# Nanobody substitutions against a HicA family toxin

The target is a type II toxin-antitoxin system HicA family toxin from the Bacteroidota/Chlorobiota group.

Target sequence: MKTRKSKDIQKTLTKKGFVLNPDKDHHKYYCLEVNGKTQAIYTYFSHGKNDYGNALMTAMKKQLKFRDTDKAESYFDCPMSKEMYLEMLRENGDLKIDK

Starting nanobody, numbered sequentially along the chain: QVQLQESGGGLVQPGGSLRLSCAASGFKESPGGMYWVRQAPGEGREWVSVIFVSDGSTYYADSVKGRFTIARDNVKNTLYLLMDSLKSDDTAVYYCAAFEANRKRYEDFYHWGQGTQVTVSS

Predicted complex (target, then binder):
């Protein structure tokens, strides 16, 4: 996984389906929402951490349910959109909801 | 060096069909994914479709879903976009783009072609 700035990661998550929840245990939590319903897919950011290197980005790839590094990179760099991400999750059986 | 060259654009009437091609060369390994992106006059770039090489999965923008089909010929390293039921708002320059699955160097992530013009007009 490419190294990315925490700020850029958070901007992508906000644009592509994740909602920031109020701080919990001194962390920022981003949870996926689909049709106003919070999903059991989330990631978090510690205060003061600016750069996410290969190890942290690989952990985040897993938290976001990516099984393919190229799709995870495309999600953060565009063009993998929110709609493509949700379609991938449905295909993989990682979305429990629907209705 | 990675080179992408689009072809197959042209003038077509509404409801018509076109097939775009993108010849790809210079990859040391298979690309991670390949894309079609379009830009209408005075507009920003809009993604159209992507194919991921690892598992062959394809995705489409809602505006083209059901009308366009992306396909890749692995033997010829050629990307195709089959466009059916064309409308006037499909008029744009269509670009082929690719990214390499290069784990060592992230700067070489995207490559772009020169574009091919598609015009849908009565």
């Amino acid at each position: 996984m490419k190294t990315r700035k925490s700020k850029d990661i958070q901007k992508t998550l906000t644009k592509k389906g994740f909602v920031l929840n109020p701080d919990k245990d001194h962390h920022k939590y981003y949870c996926l929402e689909v049709n106003g319903k919070t999903q059991a897919i989330y990631t978090y950011f510690s205060h003061g951490k600016n750069d996410y290197g290969n190890a942290l980005m690989t952990a985040m790839k897993k938290q976001l349910k990516f099984r393919d590094t190229d799709k995870a990179e495309s999600y953060f760099d565009c063009p993998m959109s929110k709609e493509m991400y949700l379609e991938m999750l449905r295909e993989n059986g990682d979305l429990k909801i629907d209705k | 060096q990675v080179q992408l060259q689009e072809s197959g654009g042209g003038l077509v009437q509404p409801g018509g069909s076109l097939r775009l091609s993108c010849a790809a060369s210079g990859f040391k390994e298979s690309p991670g994914g390949m894309y079609w992106v379009r830009q209408a006059p005075g507009e920003g770039r809009e993604w159209v479709s992507v194919i991921f090489v690892s598992d062959g999965s394809t995705y489409y923008a809602d505006s083209v879903k059901g009308r366009f089909t992306i396909a890749r010929d692995n033997v010829k390293n050629t990307l195709y976009l089959l466009m059916d039921s064309l409308k006037s708002d499909d008029t744009a320059v269509y670009y082929c783009a690719a990214f390499e699955a290069n784990r060592k160097r992230y700067e070489d992530f995207y490559h772009w072609g020169q574009g091919t013009q598609v015009t849908v007009s009565s």

All structures and binding effects described here are computed predictions, not experimental measurements.

## Trial 1: S54T, Y59R, Y106D

The binder's S54 hydrogen-bonds to target D68, Y59 rests against target M84 and E87, and Y106 against target K2. Together, the substitutions are predicted to weaken binding, so the starting design remains the template. The variant cannot be placed reliably, leaving the cause open.

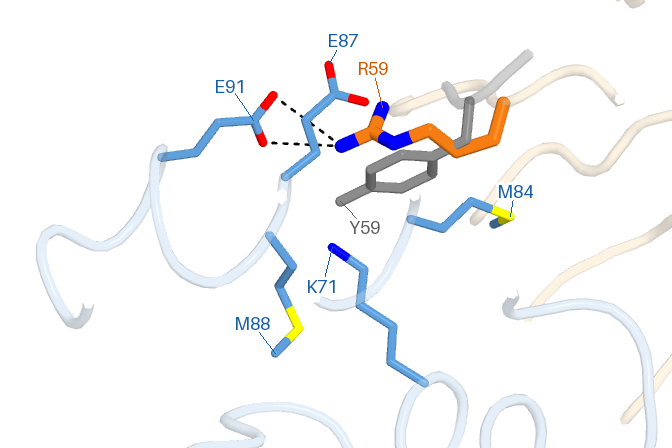
Y59R, with the old side chain gray, the new one orange, and target residues including M84 and E87 blue. Each close-up shows one of several predicted models, with close polar atoms joined by dashes; the text follows the consensus of the predictions, so the two can differ.

## Trial 2: S54G, D55P, S57K

In CDR2, S54 bonds to target D68, while D55 and S57 hold target K71 by a salt bridge and a hydrogen bond. The modelled variant grips less firmly than the template. No dependable pose emerges, but removing K71's partners and bringing a lysine near it is plausibly costly.

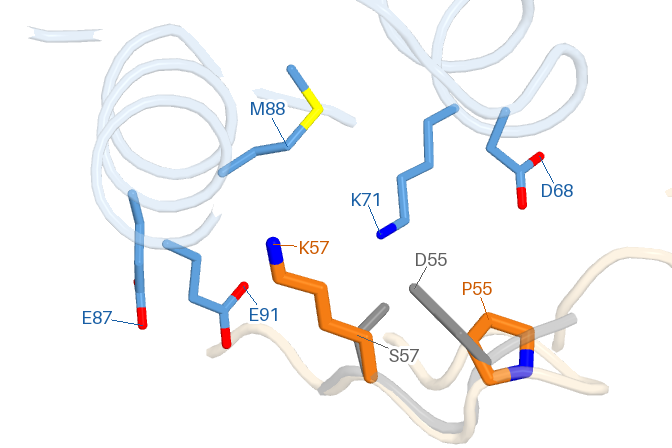
S57K and D55P overlaid on the template's pose, near target D68, K71 and E87.

## Trial 3: F52E, F109K, Y110N

F52 lies across target D70, K71 and S74. F109 and Y110 contact target D77, with Y110 also bonding to the target's C78 backbone. With all three replaced, the target is expected to find the binder a looser partner. Placement is uncertain, though losing three rings and putting a carboxylate near D70 could explain it.

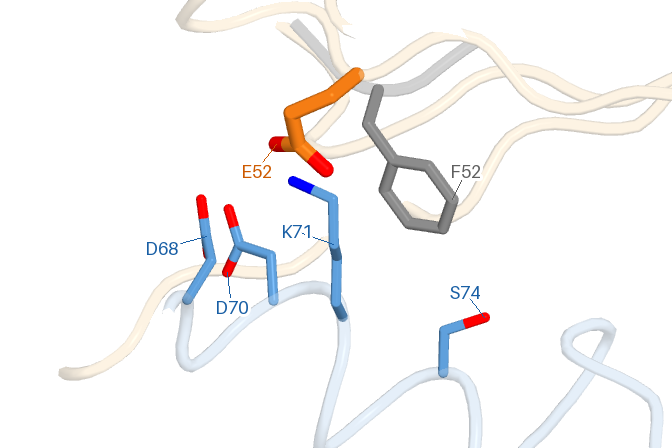
F52E beside target D70, K71 and S74.

## Trial 4: D55W

D55 pairs with target K71 but also sits near the like-charged target D68. The predicted consequence of tryptophan here is weakened binding. Its contacts are unresolved; perhaps the salt bridge outweighs the repulsion, or the indole is too bulky.

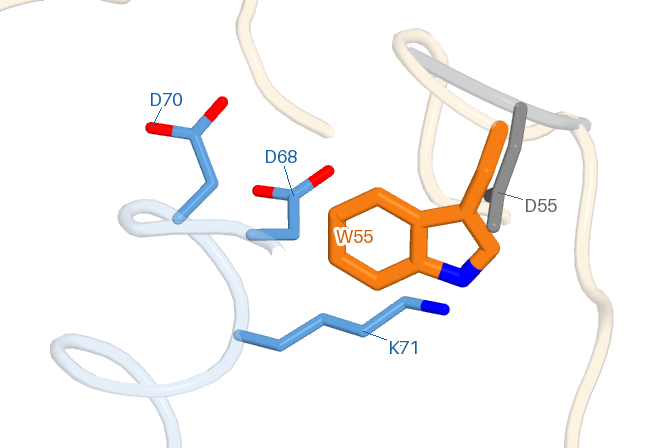
D55W overlaid on the template's pose, with target D68, D70 and K71.

## Trial 5: Y59S, R103E, Y110W

Y59 covers target M84 and E87, R103 pairs with target D70, and Y110 meets target D77 and C78. These substitutions weaken computed binding. There is no trustworthy pose, but charge reversal opposite D70 and lost packing at binder position 59 are reasonable suspects.

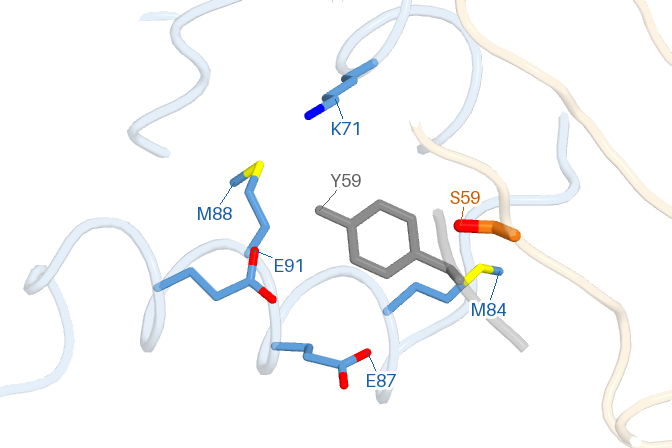
Y59S with target M84, E87 and M88.

## Trial 6: D55I, Y59L, Y106F

Nonpolar side chains replace D55, partner to target K71, Y59, beside target M84 and E87, and Y106, beside target K2. This yields a binder predicted to hold less firmly. It finds no convincing pose. Losing the D55 salt bridge may contribute, as with D55W.

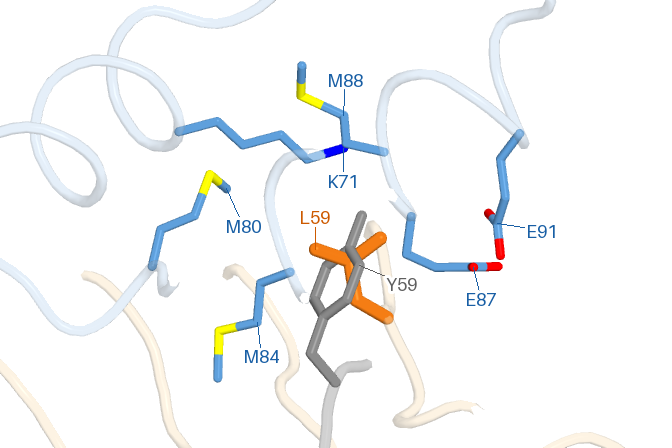
Y59L among target M80, M84, E87 and M88.

## Trial 7: G32L

G32, in CDR1, only grazes target D70. Given leucine here, the target is predicted to find an essentially unchanged partner, and the template stays. L32 packs against D70, and V50 and Y110 gain packing on target M84 and C78. Losses may offset this: Y35's bond to target S74, F99's contact with target D70 and Y106's with target K2.

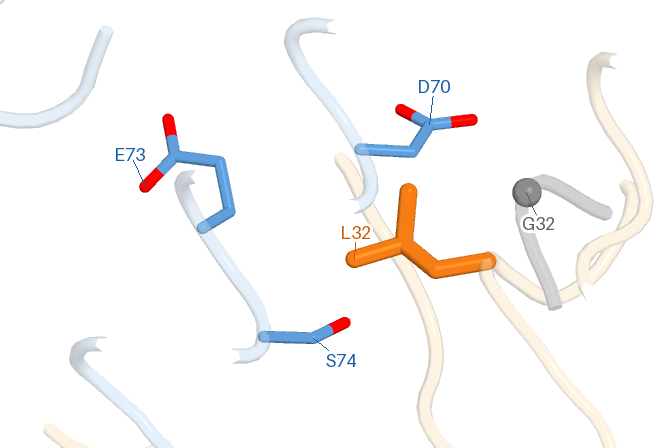
G32L near target D70, E73 and S74.

## Trial 8: G32A, V53L, Y110D

G32 grazes target D70, V53 makes no lasting contact, and Y110 engages target D77 and C78. The computed consequence is strengthened binding, and this variant becomes the template.

A32 packs against target D70, L53 stays out of contact, and D110 merely brushes target C78, whose backbone now bonds to binder R103. F52 gains target M80, F99 moves from target D70 to P79, and Y35 loses its bond to target S74. The benefit may lie in this resettling, but no single substitution can be credited.

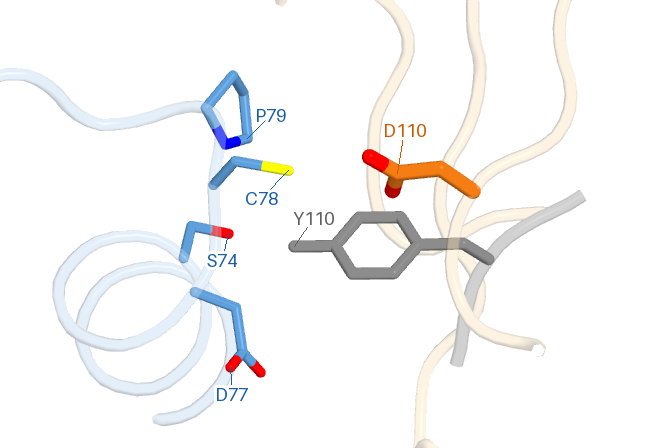
Y110D beside target D77, C78 and P79.

## Trial 9: A101R

A101, in CDR3, scarcely reaches target D70. A101R improves predicted binding and joins the template. The arginine packs against D70 and forms a salt bridge, so its length and charge probably suit this acidic helix residue. Binder D62 and F99 also gain contact with target E83 and S74, respectively.

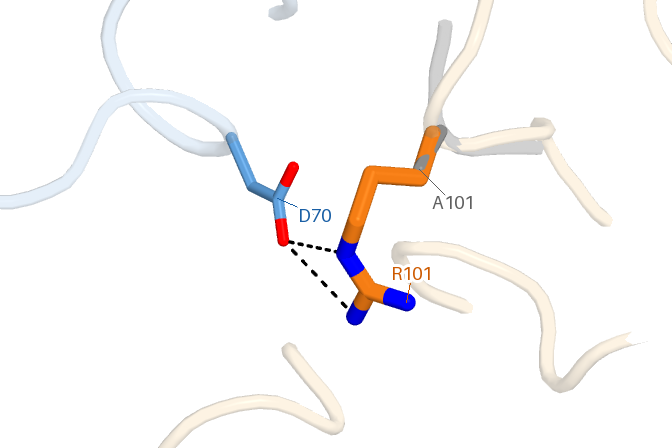
A101R and target D70.

## Trial 10: F99Y, R103N, D110W

F99 sits on target S74 and P79, R103 now pairs with target D77, and D110 brushes target C78. Replacing them yields a less firm modelled grip than the template's. Y99 contacts target E73 and hydrogen-bonds to D77, and W110 reaches P79, but N103 disengages. Binder V50, F52 and R101 all lose packing, which, with the missing salt bridge, probably outweighs the gains.

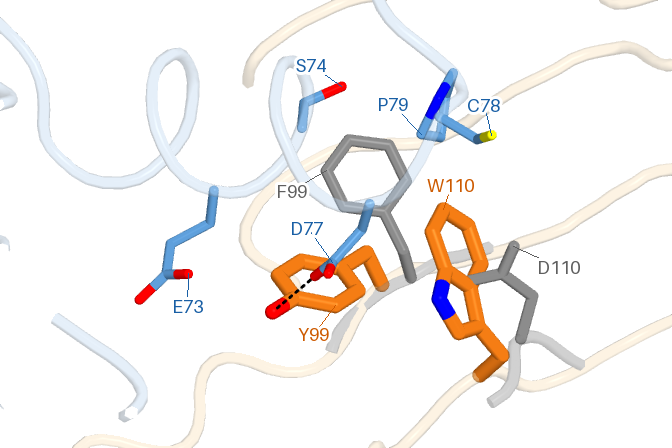
F99Y and D110W with target E73, D77 and P79.

## Trial 11: F52E, K104E, R105K

F52 spans target D70, K71, S74 and M80, whereas K104 has no stable contact and R105 skims target T3. With these substitutions, the target is expected to find a far looser partner. No reliable pose results. F52E is the likeliest culprit, trading a well-packed ring for charge near D70, though it is never tested alone.

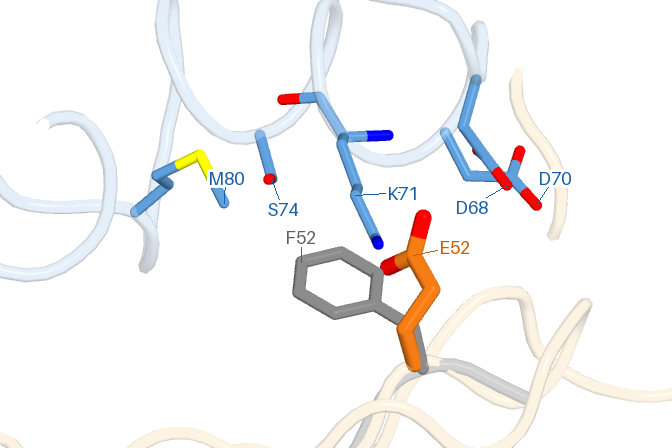
F52E overlaid on the template's pose, with target D70, K71, S74 and M80.

## Trial 12: F99R

F99 rests on target S74 and P79. The predicted consequence of arginine is weakened binding. R99 forms a salt bridge with target D77, bonds to the C78 backbone and keeps P79. However, V50 and Y59 lose target M84, and F52 loses target M80, suggesting that the polar gains come at the expense of methionine packing.

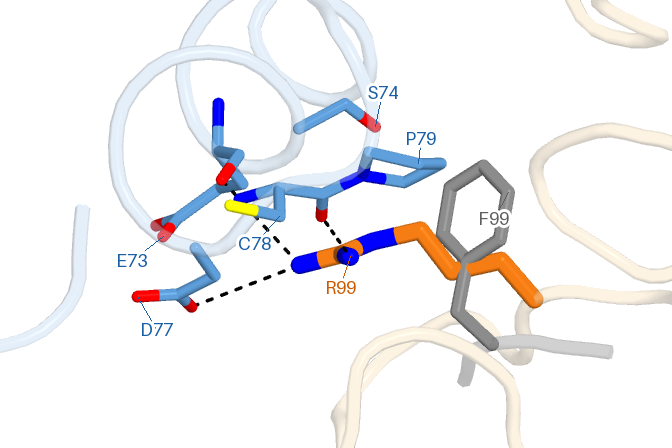
F99R with target S74, D77, C78 and P79.

## Trial 13: D55E, F99Y, R105L

D55 pairs with target K71, F99 contacts target S74 and P79, and R105 skims target T3. The substitutions greatly weaken predicted binding. Yet E55 keeps the salt bridge, Y99 keeps the packing, L105 grazes target T3 and R4, and S54 gains a bond to target D70. E55 pressing against the like-charged target D68 may hurt, but the contacts do not explain so large a loss.

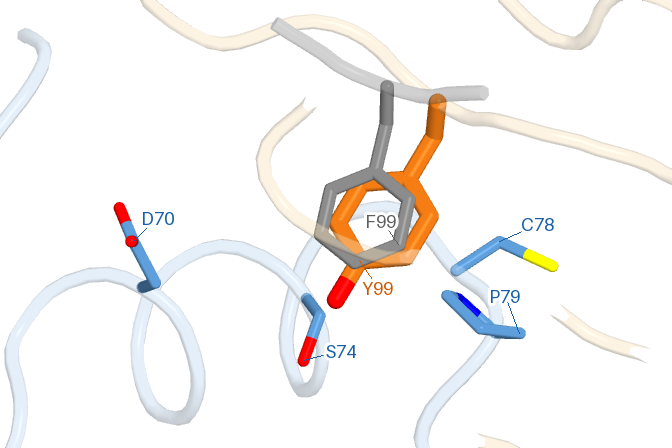
F99Y near target S74 and P79.

## Trial 14: Y35G, V50Y, F52Q

Y35 and V50 meet target P79, V50 also touches target M84, and F52 spans target D70, K71, S74 and M80. The resulting binder is predicted to grip far less firmly. Its placement is unresolved; removing two rings while enlarging the valine probably spoils the hydrophobic fit.

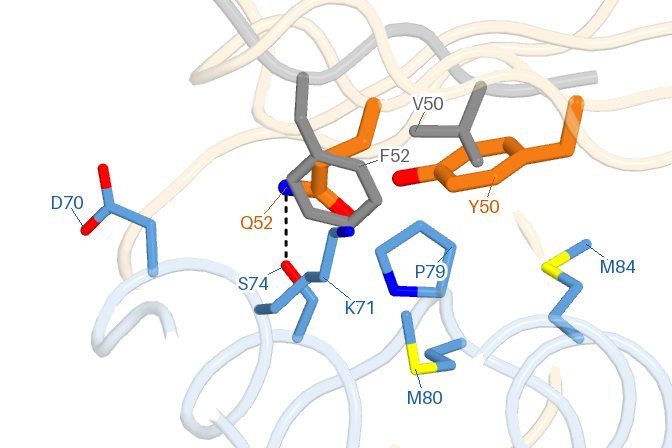
F52Q and V50Y with target K71, P79, M80 and M84.

## Trial 15: Y35F, S54T, R105Y

Y35 contacts target P79, S54 bonds to target D68, and R105 skims target T3. If these substitutions are built in, the target is predicted to find a looser partner. T54 retains the bond and Y105 brushes target C78, but F35 leaves P79. F99 also loses target S74, and R101 releases target D70, indirect losses that may explain the decline.

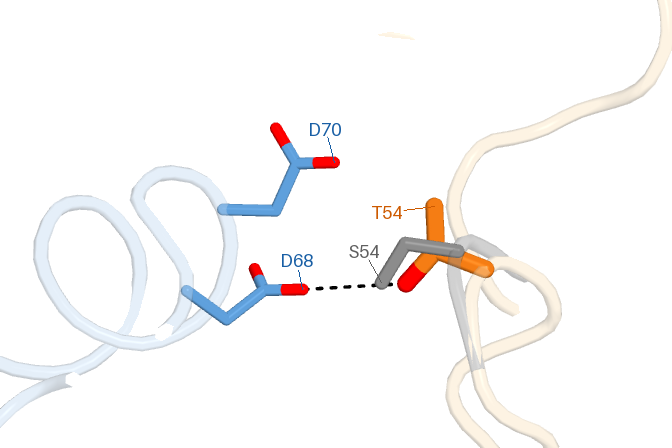
S54T beside target D68 and D70.

## Trial 16: F99R, R105Y, F109I

F99 lies on target S74 and P79, R105 skims target T3, and F109 by now has no lasting contact. The computed consequence is greatly strengthened binding, and all three enter the template.

R99 packs against target D77, takes over its salt bridge from binder R103, and bonds to the target's C78 backbone. Neither Y105 nor I109 makes steady contact. V50 again loses target M84, but this time F52 and Y59 keep their methionine contacts. Since F99R alone is unfavorable, one or both companions may reshape CDR3 to accommodate it.

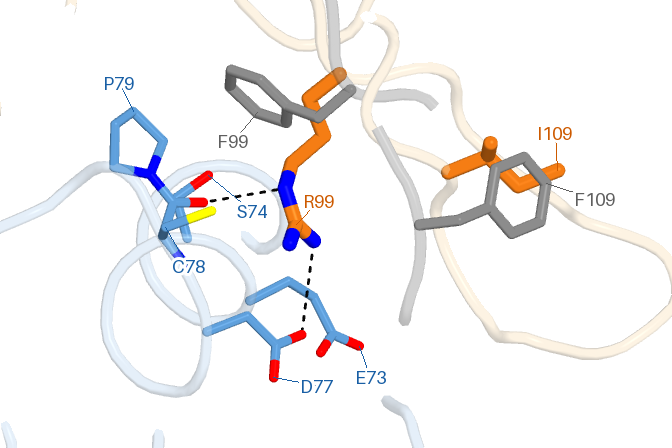
F99R and F109I with target D77, C78 and P79.

## Trial 17: S57L

S57 hydrogen-bonds to target K71. S57L sharply weakens predicted binding. Leucine hardly reaches K71, V50 and R101 lose packing on target P79 and D70, and binder D108 approaches the like-charged target D77. The small hydroxyl side chain seems to help seat the wider interface.

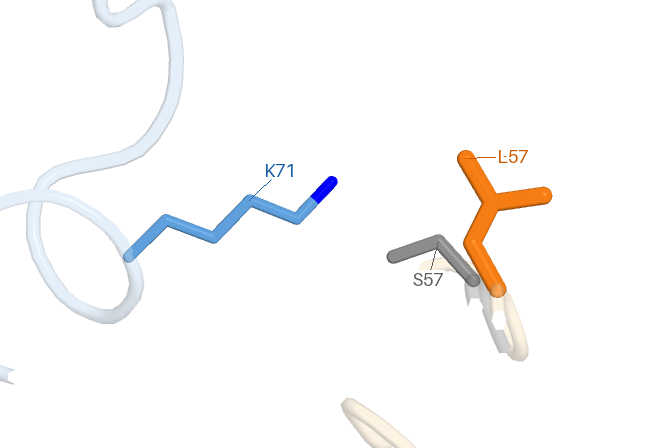
S57L and target K71.

## Trial 18: K28T, N102G, D110I

K28 and N102 have no persistent contacts, and D110 brushes target C78. The variant's modelled grip is less firm than the template's. T28 remains free, G102 grazes target K2, and I110 only brushes C78. The cost may be indirect, since F52, R99 and R101 lose packing on target M80, D77 and D70, respectively.

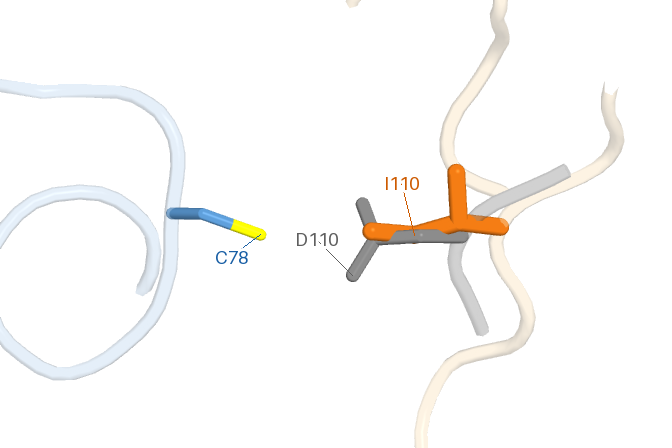
D110I near target C78.

## The resulting design and what the target wants

The best design comes from trial 16 and carries G32A, V53L, F99R, A101R, R105Y, F109I and Y110D. It is predicted to bind far better than the start, with a confidently modelled interface.

Final sequence: QVQLQESGGGLVQPGGSLRLSCAASGFKESPAGMYWVRQAPGEGREWVSVIFLSDGSTYYADSVKGRFTIARDNVKNTLYLLMDSLKSDDTAVYYCAARERNRKYYEDIDHWGQGTQVTVSS

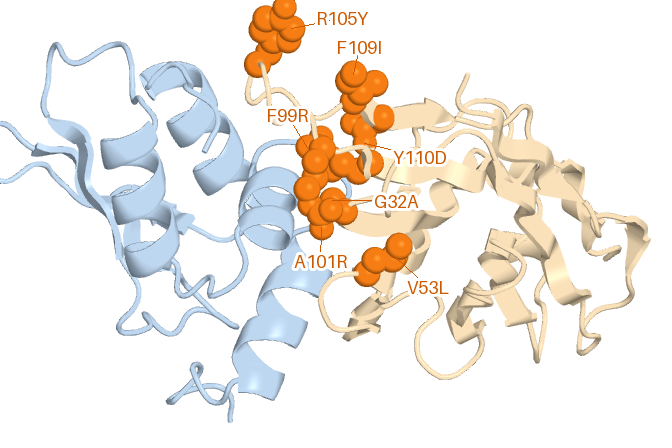
The final complex, with the target pale blue, the binder pale orange and the substituted side chains as orange spheres.

The predictions favor arginines facing the target's aspartates: R101 at D70, and R99 at D77, the latter only alongside Y105 and I109. They favor aromatic F52 and Y59 over the target surface around K71, M80 and M84, with Y35, W47 and V50 around target P79 and a small A32 against target D70. In CDR2, short polar side chains do best: S54 for target D68, and D55 and S57 for target K71. Further salt bridges join binder K65 to target E87 and binder E107 to target K2.

Single substitutions argue against bulky hydrophobic residues at binder positions 55 and 57. Combined ones caution, less directly, against an acid at 52, replacing Y59, or tyrosine at 99. Above all, the predictions favor new polar contacts that leave F52 and Y59 packed against the target's methionines.